Designing a minibinder against a Nitrospirota acylphosphatase

A leucine on one of the target's helices is the most distinctive residue of this site. With neighbouring alanines and an isoleucine on a nearby strand, it makes a nonpolar patch bordered by arginines, an aspartate and a tyrosine. The target is an acylphosphatase from Nitrospirota, and the binder is a 76-residue miniprotein that meets it with a beta sheet.

Target sequence: MTDSTDPATVRATISVAGRVQGVGYRAFALRVAAARGLRGTVRNLDDGRVELDVEGPKERIESLLNDLRTGPPAARVTDVRIEWGRATGRFSDFRISYEGGA

Starting binder: SEKYVLEAAFLNPDGSKLYVLLELKVADEEEAKEVAKELAEEIREIAKELGAKRVDIYFDYKVEDGEKGHLFIKLQ

Co-folded model of the target and the binder:
Amino acid sequence: MTDSTDPATVRATISVAGRVQGVGYRAFALRVAAARGLRGTVRNLDDGRVELDVEGPKERIESLLNDLRTGPPAARVTDVRIEWGRATGRFSDFRISYEGGA
Amino acid sequence: SEKYVLEAAFLNPDGSKLYVLLELKVADEEEAKEVAKELAEEIREIAKELGAKRVDIYFDYKVEDGEKGHLFIKLQ
Repeated sequence: MTDSTDPATVRATISVAGRVQGVGYRAFALRVAAARGLRGTVRNLDDGRVELDVEGPKERIESLLNDLRTGPPAARVTDVRIEWGRATGRFSDFRISYEGGA
Repeated sequence: SEKYVLEAAFLNPDGSKLYVLLELKVADEEEAKEVAKELAEEIREIAKELGAKRVDIYFDYKVEDGEKGHLFIKLQ
């Protein structure tokens, strides 16, 4: 499990564009992030995008990105942007957030 | 049921936590809270049967005038 070379927890802010609201995208994101033991939030933005704020091992976040580029069957993902950052340690689980949007 | 639709339900990898997402059709926010509370008790029993000690339940609802709302219930 953990050893002296355990990768550091990092933060990623991920923006997903396309037909990604009203298609079950947040439920999909919750499922795939929880499956990877990642922490953070997913929310709809007012401009039609979906945003994730994720913390965990970089390798697992990169694996999540592959899932996010696909999305659930009803979605049509046209762009995925990622901004890496320093982990805050403030998340205890992965949740859907309604702050700043629906 | 006619009052709700199950959008998704799944366990985390080790089976200790159940996630449930539901859509409710209710007259107002007060009814949404009542229905959510009743469903949460039923979901608690299901989680117990599945061996999940924690449950996160997301409720999305729309009231008669089209106004939308959200509720979140965490069980442990």

Every structure and binding outcome here comes from prediction, and none has been measured.

In the starting model, binder Phe10, Pro13, Tyr19 and Leu21 cover the target helix around Leu30. Binder Tyr58 lies between that leucine and the target strand, hydrogen bonding to the backbone of Ile96. At the edges, binder Asp60 pairs with target Arg26, and binder Lys17 and Lys74 with target Asp93. Each mutant is built on the best design so far and compared with it.

Mutant 1. Relative to the starting design, H70E is predicted to bind worse. Binder His70, on the fourth strand, rests against target Tyr98. Glutamate keeps that contact and adds a salt bridge to target Arg26, so the contacts alone don't explain the loss. Possibly another acid is unwelcome near binder Asp60, which already pairs with that arginine.

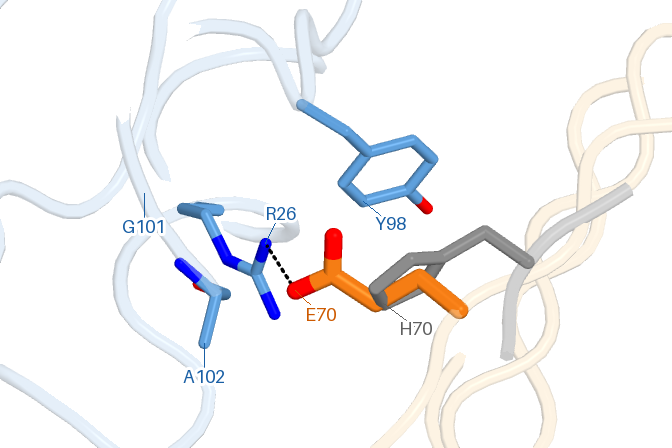
H70E, with the old side chain in gray, the new one in orange, and target residues including Arg26 and Tyr98 in blue. In every panel, a dashed line is a polar contact in that particular model; the description keeps to bonds found in a majority of the models.

Mutant 2. A9E/D60W/F72Q is expected to make binding much weaker. The binder can no longer be placed reliably, leaving only the old contacts to reason from. Tryptophan cannot reproduce binder Asp60's salt bridge to target Arg26, and glutamine removes the ring that lay against target Arg95. Binder Ala9 has no consistent contact, though a charge there could disturb the fold.

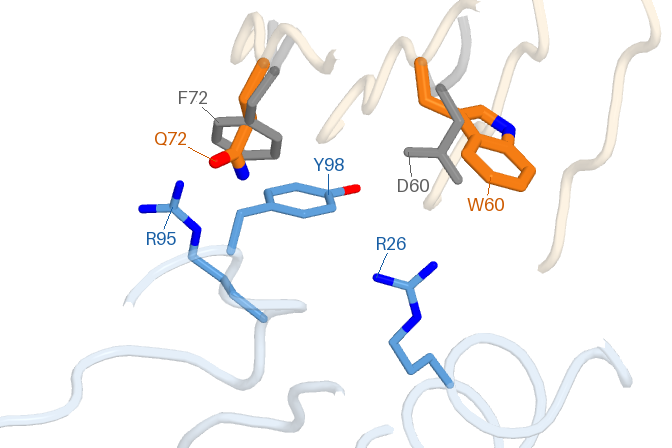
D60W/F72Q overlaid on the earlier pose, with target Arg26, Arg95 and Tyr98.

Mutant 3. Y58H/H70W/F72D on the target: a large predicted impairment. No dependable complex emerges. Binder Tyr58, on the third strand, touches target Leu30, Arg95, Ile96 and Tyr98, and the shorter histidine may fail to reach its backbone hydrogen bond. Extra bulk at binder position 70 or the lost ring at 72 could also contribute.

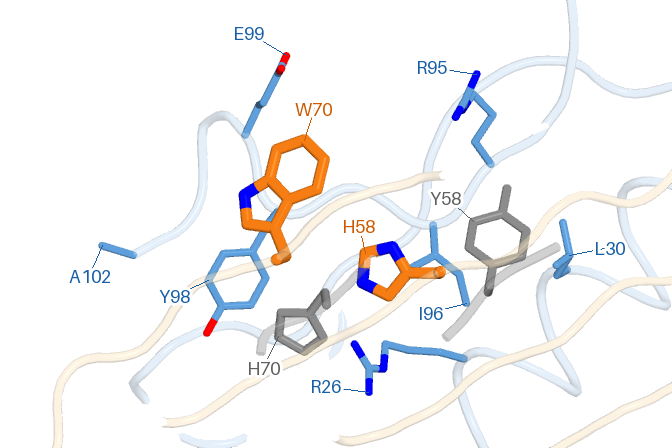
Y58H/H70W among target Leu30, Arg95, Ile96 and Tyr98.

Mutant 4. The L21V mutant shows improved predicted binding. On the binder's second strand, valine sits against target Ala27 just as leucine did, and binder Asp60 now also nestles against target Tyr98. Valine is shorter and well suited to strands, so it may steady the sheet or let it settle closer. L21V is carried forward.

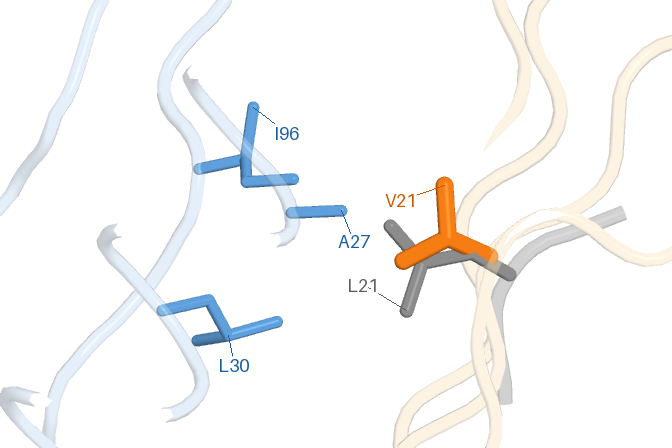
L21V near target Ala27, Leu30 and Ile96.

Mutant 5. With P13D/Y58L/H70E included, the binder is expected to fall far short of the best design so far. Its position becomes uncertain. Aspartate puts a charge where the binder's loop proline met target Ala35, and leucine has no hydroxyl for the backbone of target Ile96. H70E was already unfavorable alone, so all three are suspects.

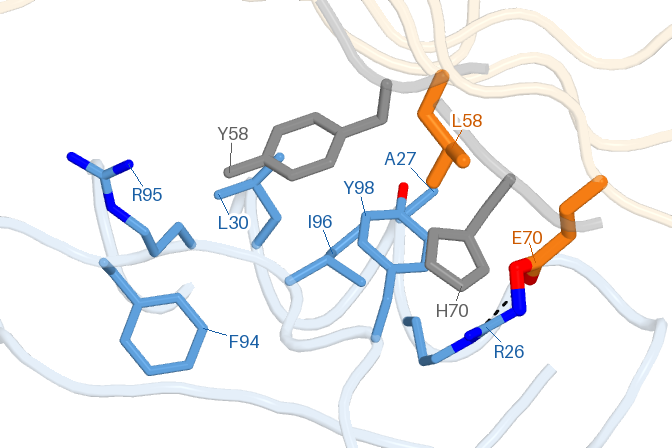
Y58L/H70E with target Arg26, Leu30, Ile96 and Tyr98.

Mutant 6. Carrying Y19W/D60I/K74R, the binder is predicted to bind far worse than the best design so far. The model gives no trustworthy arrangement. Tryptophan may be too large for the place binder Tyr19 occupies against target Leu30 and Ala34. Isoleucine gives up polar bonds to target Arg26 and Tyr98, while arginine at least preserves the charge facing target Asp93.

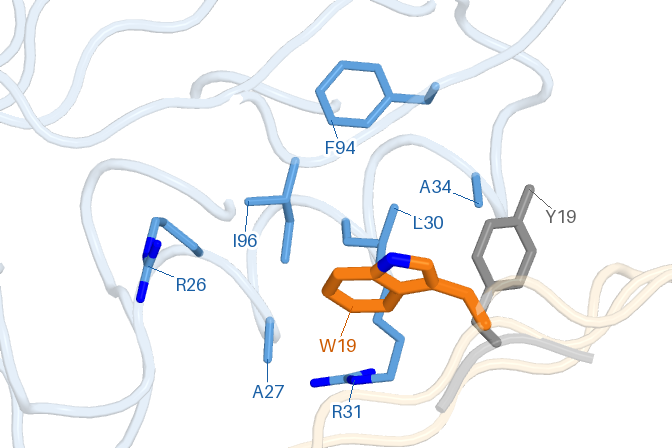
Y19W overlaid on the earlier pose, with target Leu30, Ala34 and Phe94.

Mutant 7. Relative to the best design so far, E7Q is predicted to bind far worse. Binder Glu7, on the first strand, touches target Ala27 and makes no salt bridge to the target. Glutamine removes the charge while keeping nearly the same shape, yet the binder loses its defined placement. That modest contact doesn't account for so large a change.

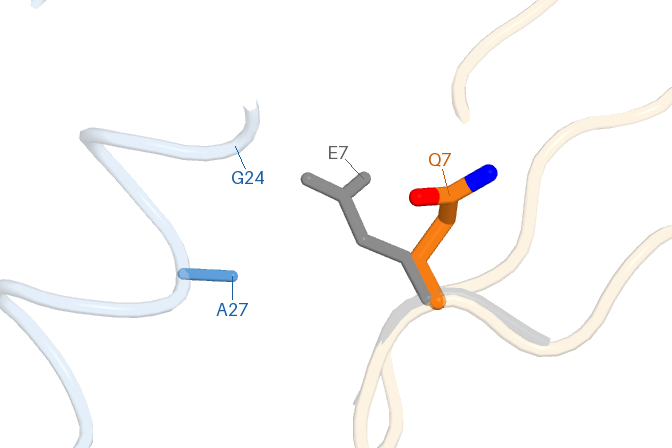
E7Q overlaid on the earlier pose, beside target Gly24 and Ala27.

Mutant 8. E7K/A8E/K74R is expected to weaken binding sharply. The new contacts cannot be read with any certainty. Binder Glu7 touches target Ala27 and binder Ala8 grazes it, so the mutant reverses one charge and adds another beside a small nonpolar residue. That could be costly, although it can't be separated from the arginine introduced near target Asp93 and Arg95.

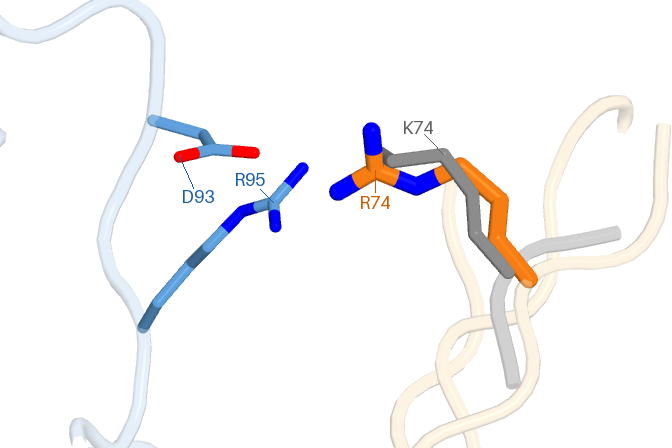
K74R overlaid on the earlier pose, with target Asp93 and Arg95.

Mutant 9. E7Q/E49K/V55A on the target: a predicted improvement. Binder Gln7 only brushes target Ala27, while positions 49, in the binder's helix, and 55, on its third strand, make no lasting target contact before or after. Binder Phe10 now reaches target Ala34, and binder Lys74 loses its salt bridge to target Asp93. Since E7Q alone fared so badly, one or both companions presumably compensate, perhaps by adjusting the binder's own packing. All three mutations are kept.

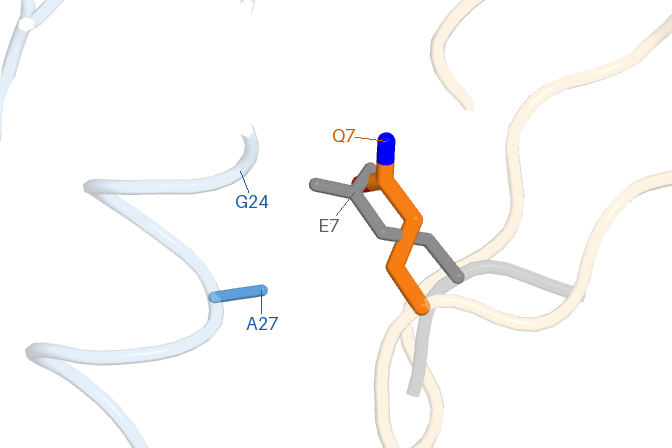
E7Q beside target Gly24 and Ala27.

Mutant 10. The V5Y mutant shows reduced binding in the prediction. Neither valine nor tyrosine at this position on the binder's first strand stays in touch with the target, so the interface offers no explanation.

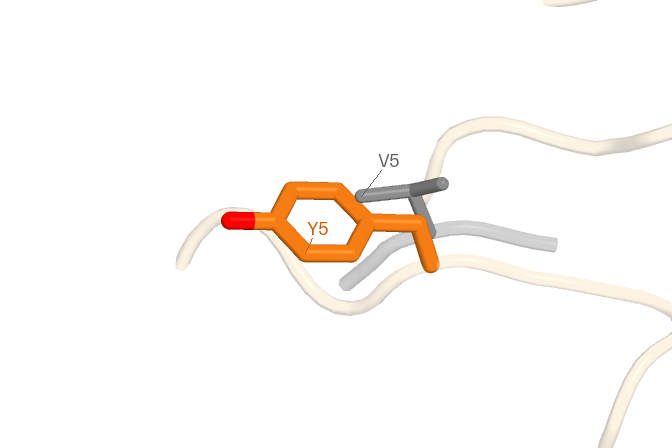
V5Y, with no target residue close enough to draw.

Mutant 11. With F10I/Y19R/F72Y included, the binder is expected to underperform the best design so far by a wide margin. No convincing complex forms. Binder Phe10 and Tyr19 together cover target Leu30 and Ala34, and arginine would bring a charge onto that nonpolar surface, close to target Arg31. This is a plausible cause, but the other mutations aren't tested separately. Binder Phe72 has no consistent target contact by this stage.

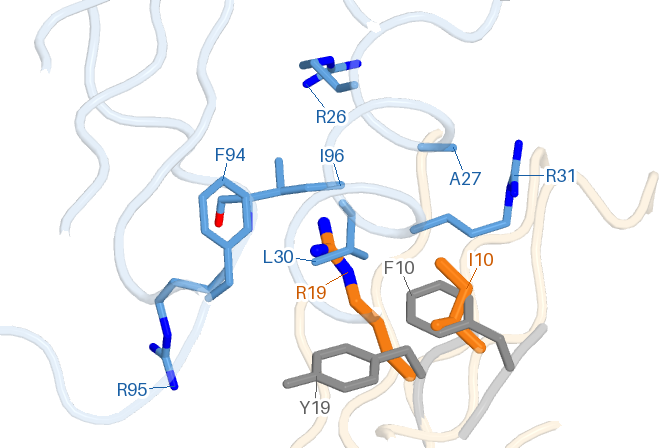
F10I/Y19R overlaid on the earlier pose, with target Leu30, Arg31 and Phe94.

Mutant 12. Carrying Y19F/F59Y/F72H, the binder is modelled as binding much worse than the best design so far. Binder Phe19 still covers target Leu30 and Ala34, binder position 59 still skims target Tyr98, and binder position 72 remains out of steady contact. Binder Phe10 loses touch with target Ala34, which seems too little to explain the drop. The missing hydroxyl or the histidine may matter in ways the contacts don't show.

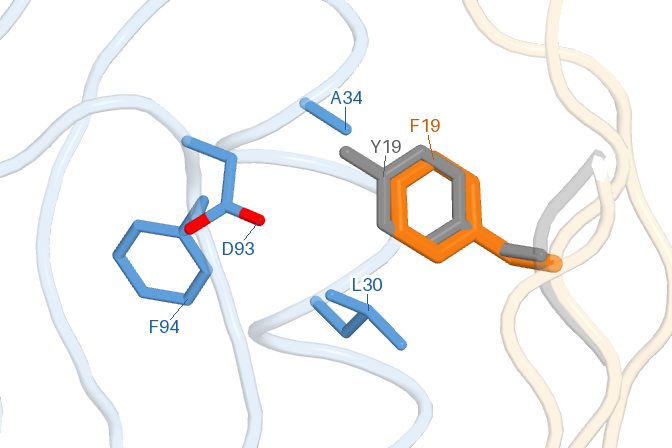
Y19F with target Leu30, Ala34, Asp93 and Phe94.

Mutant 13. Relative to the best design so far, F10Q/Y19F/F72G is predicted to bind far worse. The binding arrangement is unresolved. Glutamine puts a polar amide where the binder's ring covered target Leu30, Arg31 and Ala34, and glycine tends to destabilize a strand. The hydroxyl of binder Tyr19 is also missing again.

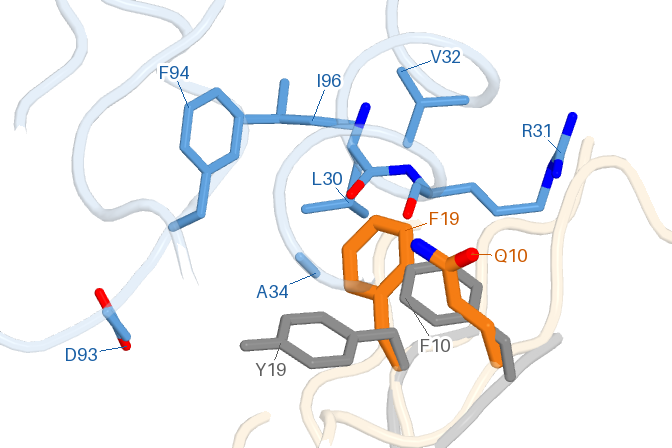
F10Q/Y19F overlaid on the earlier pose, with target Leu30, Arg31 and Ala34.

Mutant 14. F10R/Y19A/Y58S is expected to make binding far weaker. These mutations strip away the binder's aromatic rings around target Leu30 and introduce a positive charge near target Arg31. Losing so much nonpolar cover is a likely reason the binder finds no clear resting place.

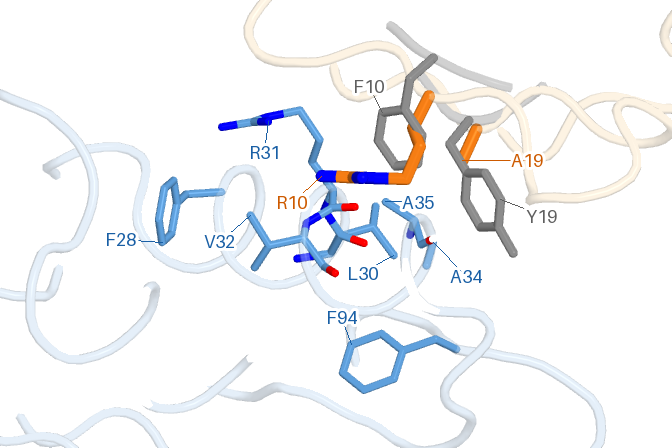
F10R/Y19A overlaid on the earlier pose, with target Leu30, Arg31, Ala34 and Ala35.

Mutant 15. F59Y/D60Y/K74F on the target: a predicted wash. Binder Tyr60 leans on target Tyr98 but lacks the aspartate's hydrogen bond and salt bridge, and binder His70 loses its contact there. Binder Tyr59 only grazes target Tyr98, and binder position 74 has no steady partner either way. New salt bridges, from binder Glu67 to target Arg26 and binder Arg54 to target Asp93, may offset the losses, though Arg54 also approaches the like charge of target Arg95. The mutations are not kept.

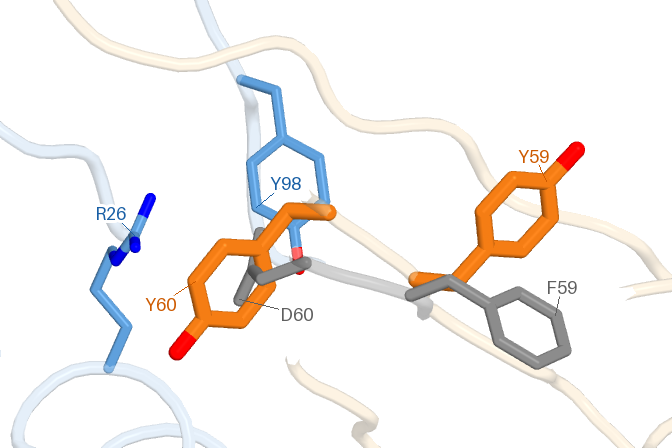
F59Y/D60Y with target Arg26 and Tyr98.

Mutant 16. The V5Y/F10V/D65S mutant shows improved computed binding. Where binder Phe10 touched target Leu30, Arg31 and Ala34, valine touches Arg31 and Ala35. Binder Gln7 and Ala8 settle onto target Ala27, and binder Pro13 reaches target Gly37, although binder Asp60 loses its salt bridge to target Arg26. The smaller side chain may let the first strand approach the target helix. Binder positions 5 and 65 remain without steady contacts, and V5Y alone was unfavorable, but nothing isolates F10V as the cause. All three are carried forward.

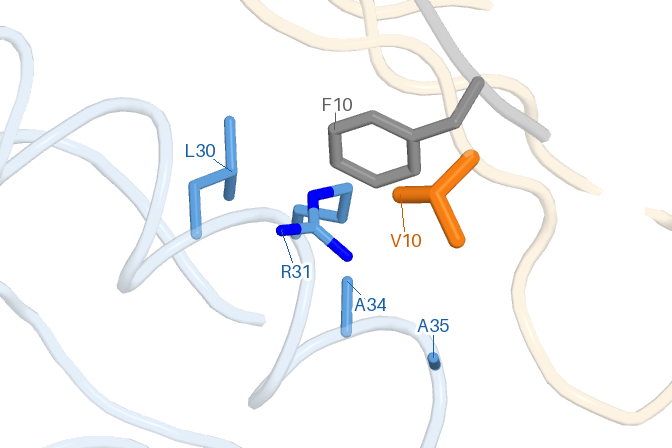
F10V with target Leu30, Arg31, Ala34 and Ala35.

Mutant 17. With Q7Y included, the binder is predicted to trail the best design so far badly. Binder Gln7 lies against target Ala27, and with tyrosine there the complex is no longer well defined. A bulky ring may not fit where strand and helix come so close.

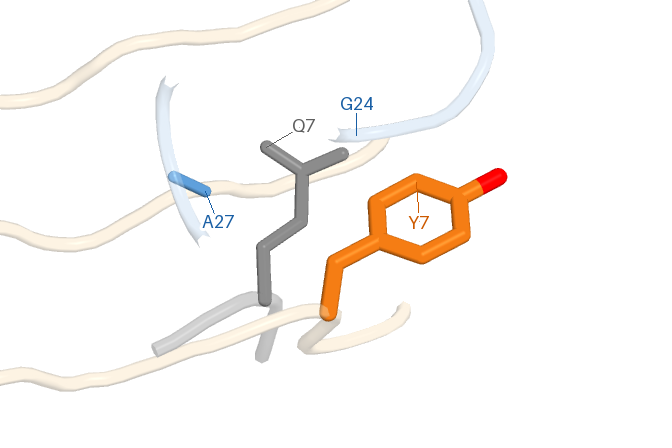
Q7Y overlaid on the earlier pose, beside target Gly24 and Ala27.

The best design overall is mutant 16, which carries V5Y/E7Q/F10V/L21V/E49K/V55A/D65S. It is predicted to bind far better than the starting design, and its interface is modelled with confidence.

Final binder: SEKYYLQAAVLNPDGSKLYVVLELKVADEEEAKEVAKELAEEIREIAKKLGAKRADIYFDYKVESGEKGHLFIKLQ

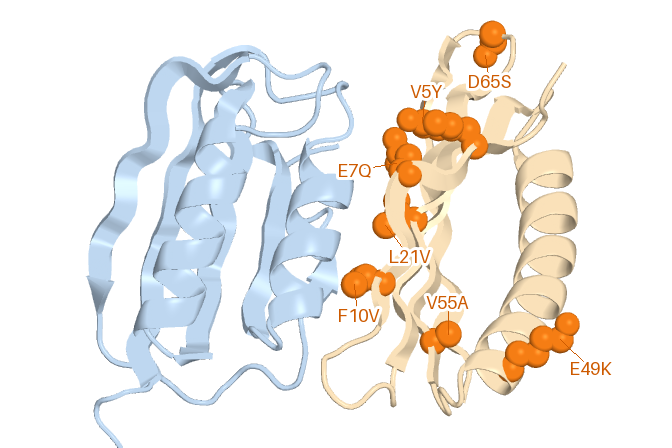
The whole final complex, with the target in pale blue, the binder in pale orange and side chains that differ from the start as orange spheres.

The predictions favor a binder that covers target Leu30 with tyrosines at positions 19 and 58. Tyr19 also reaches target Ala34, while Tyr58 lies against target Ile96 and hydrogen bonds to its backbone. Every mutant replacing either is predicted to bind far worse, though each carries other mutations too.

Along the target helix, they favor compact binder side chains: Ala8 and Val21 against target Ala27, Val10 against target Arg31 and Ala35, and Pro13 at the helix's end. Binder position 7 is sensitive, accepting glutamine only alongside E49K/V55A in these mutants.

At the polar edges, the favored design pairs binder Lys17 with target Asp93, and binder Asp60 and His70 with target Tyr98. Salt bridges are a poor guide here, since one to target Arg26 appears in a mutant predicted to be worse and another disappears in one predicted to be better. The models argue against glutamate at binder position 70 and a bulky ring at 7, and more tentatively against replacing binder Phe72 or putting charged or strongly polar side chains over the target's leucine and alanines.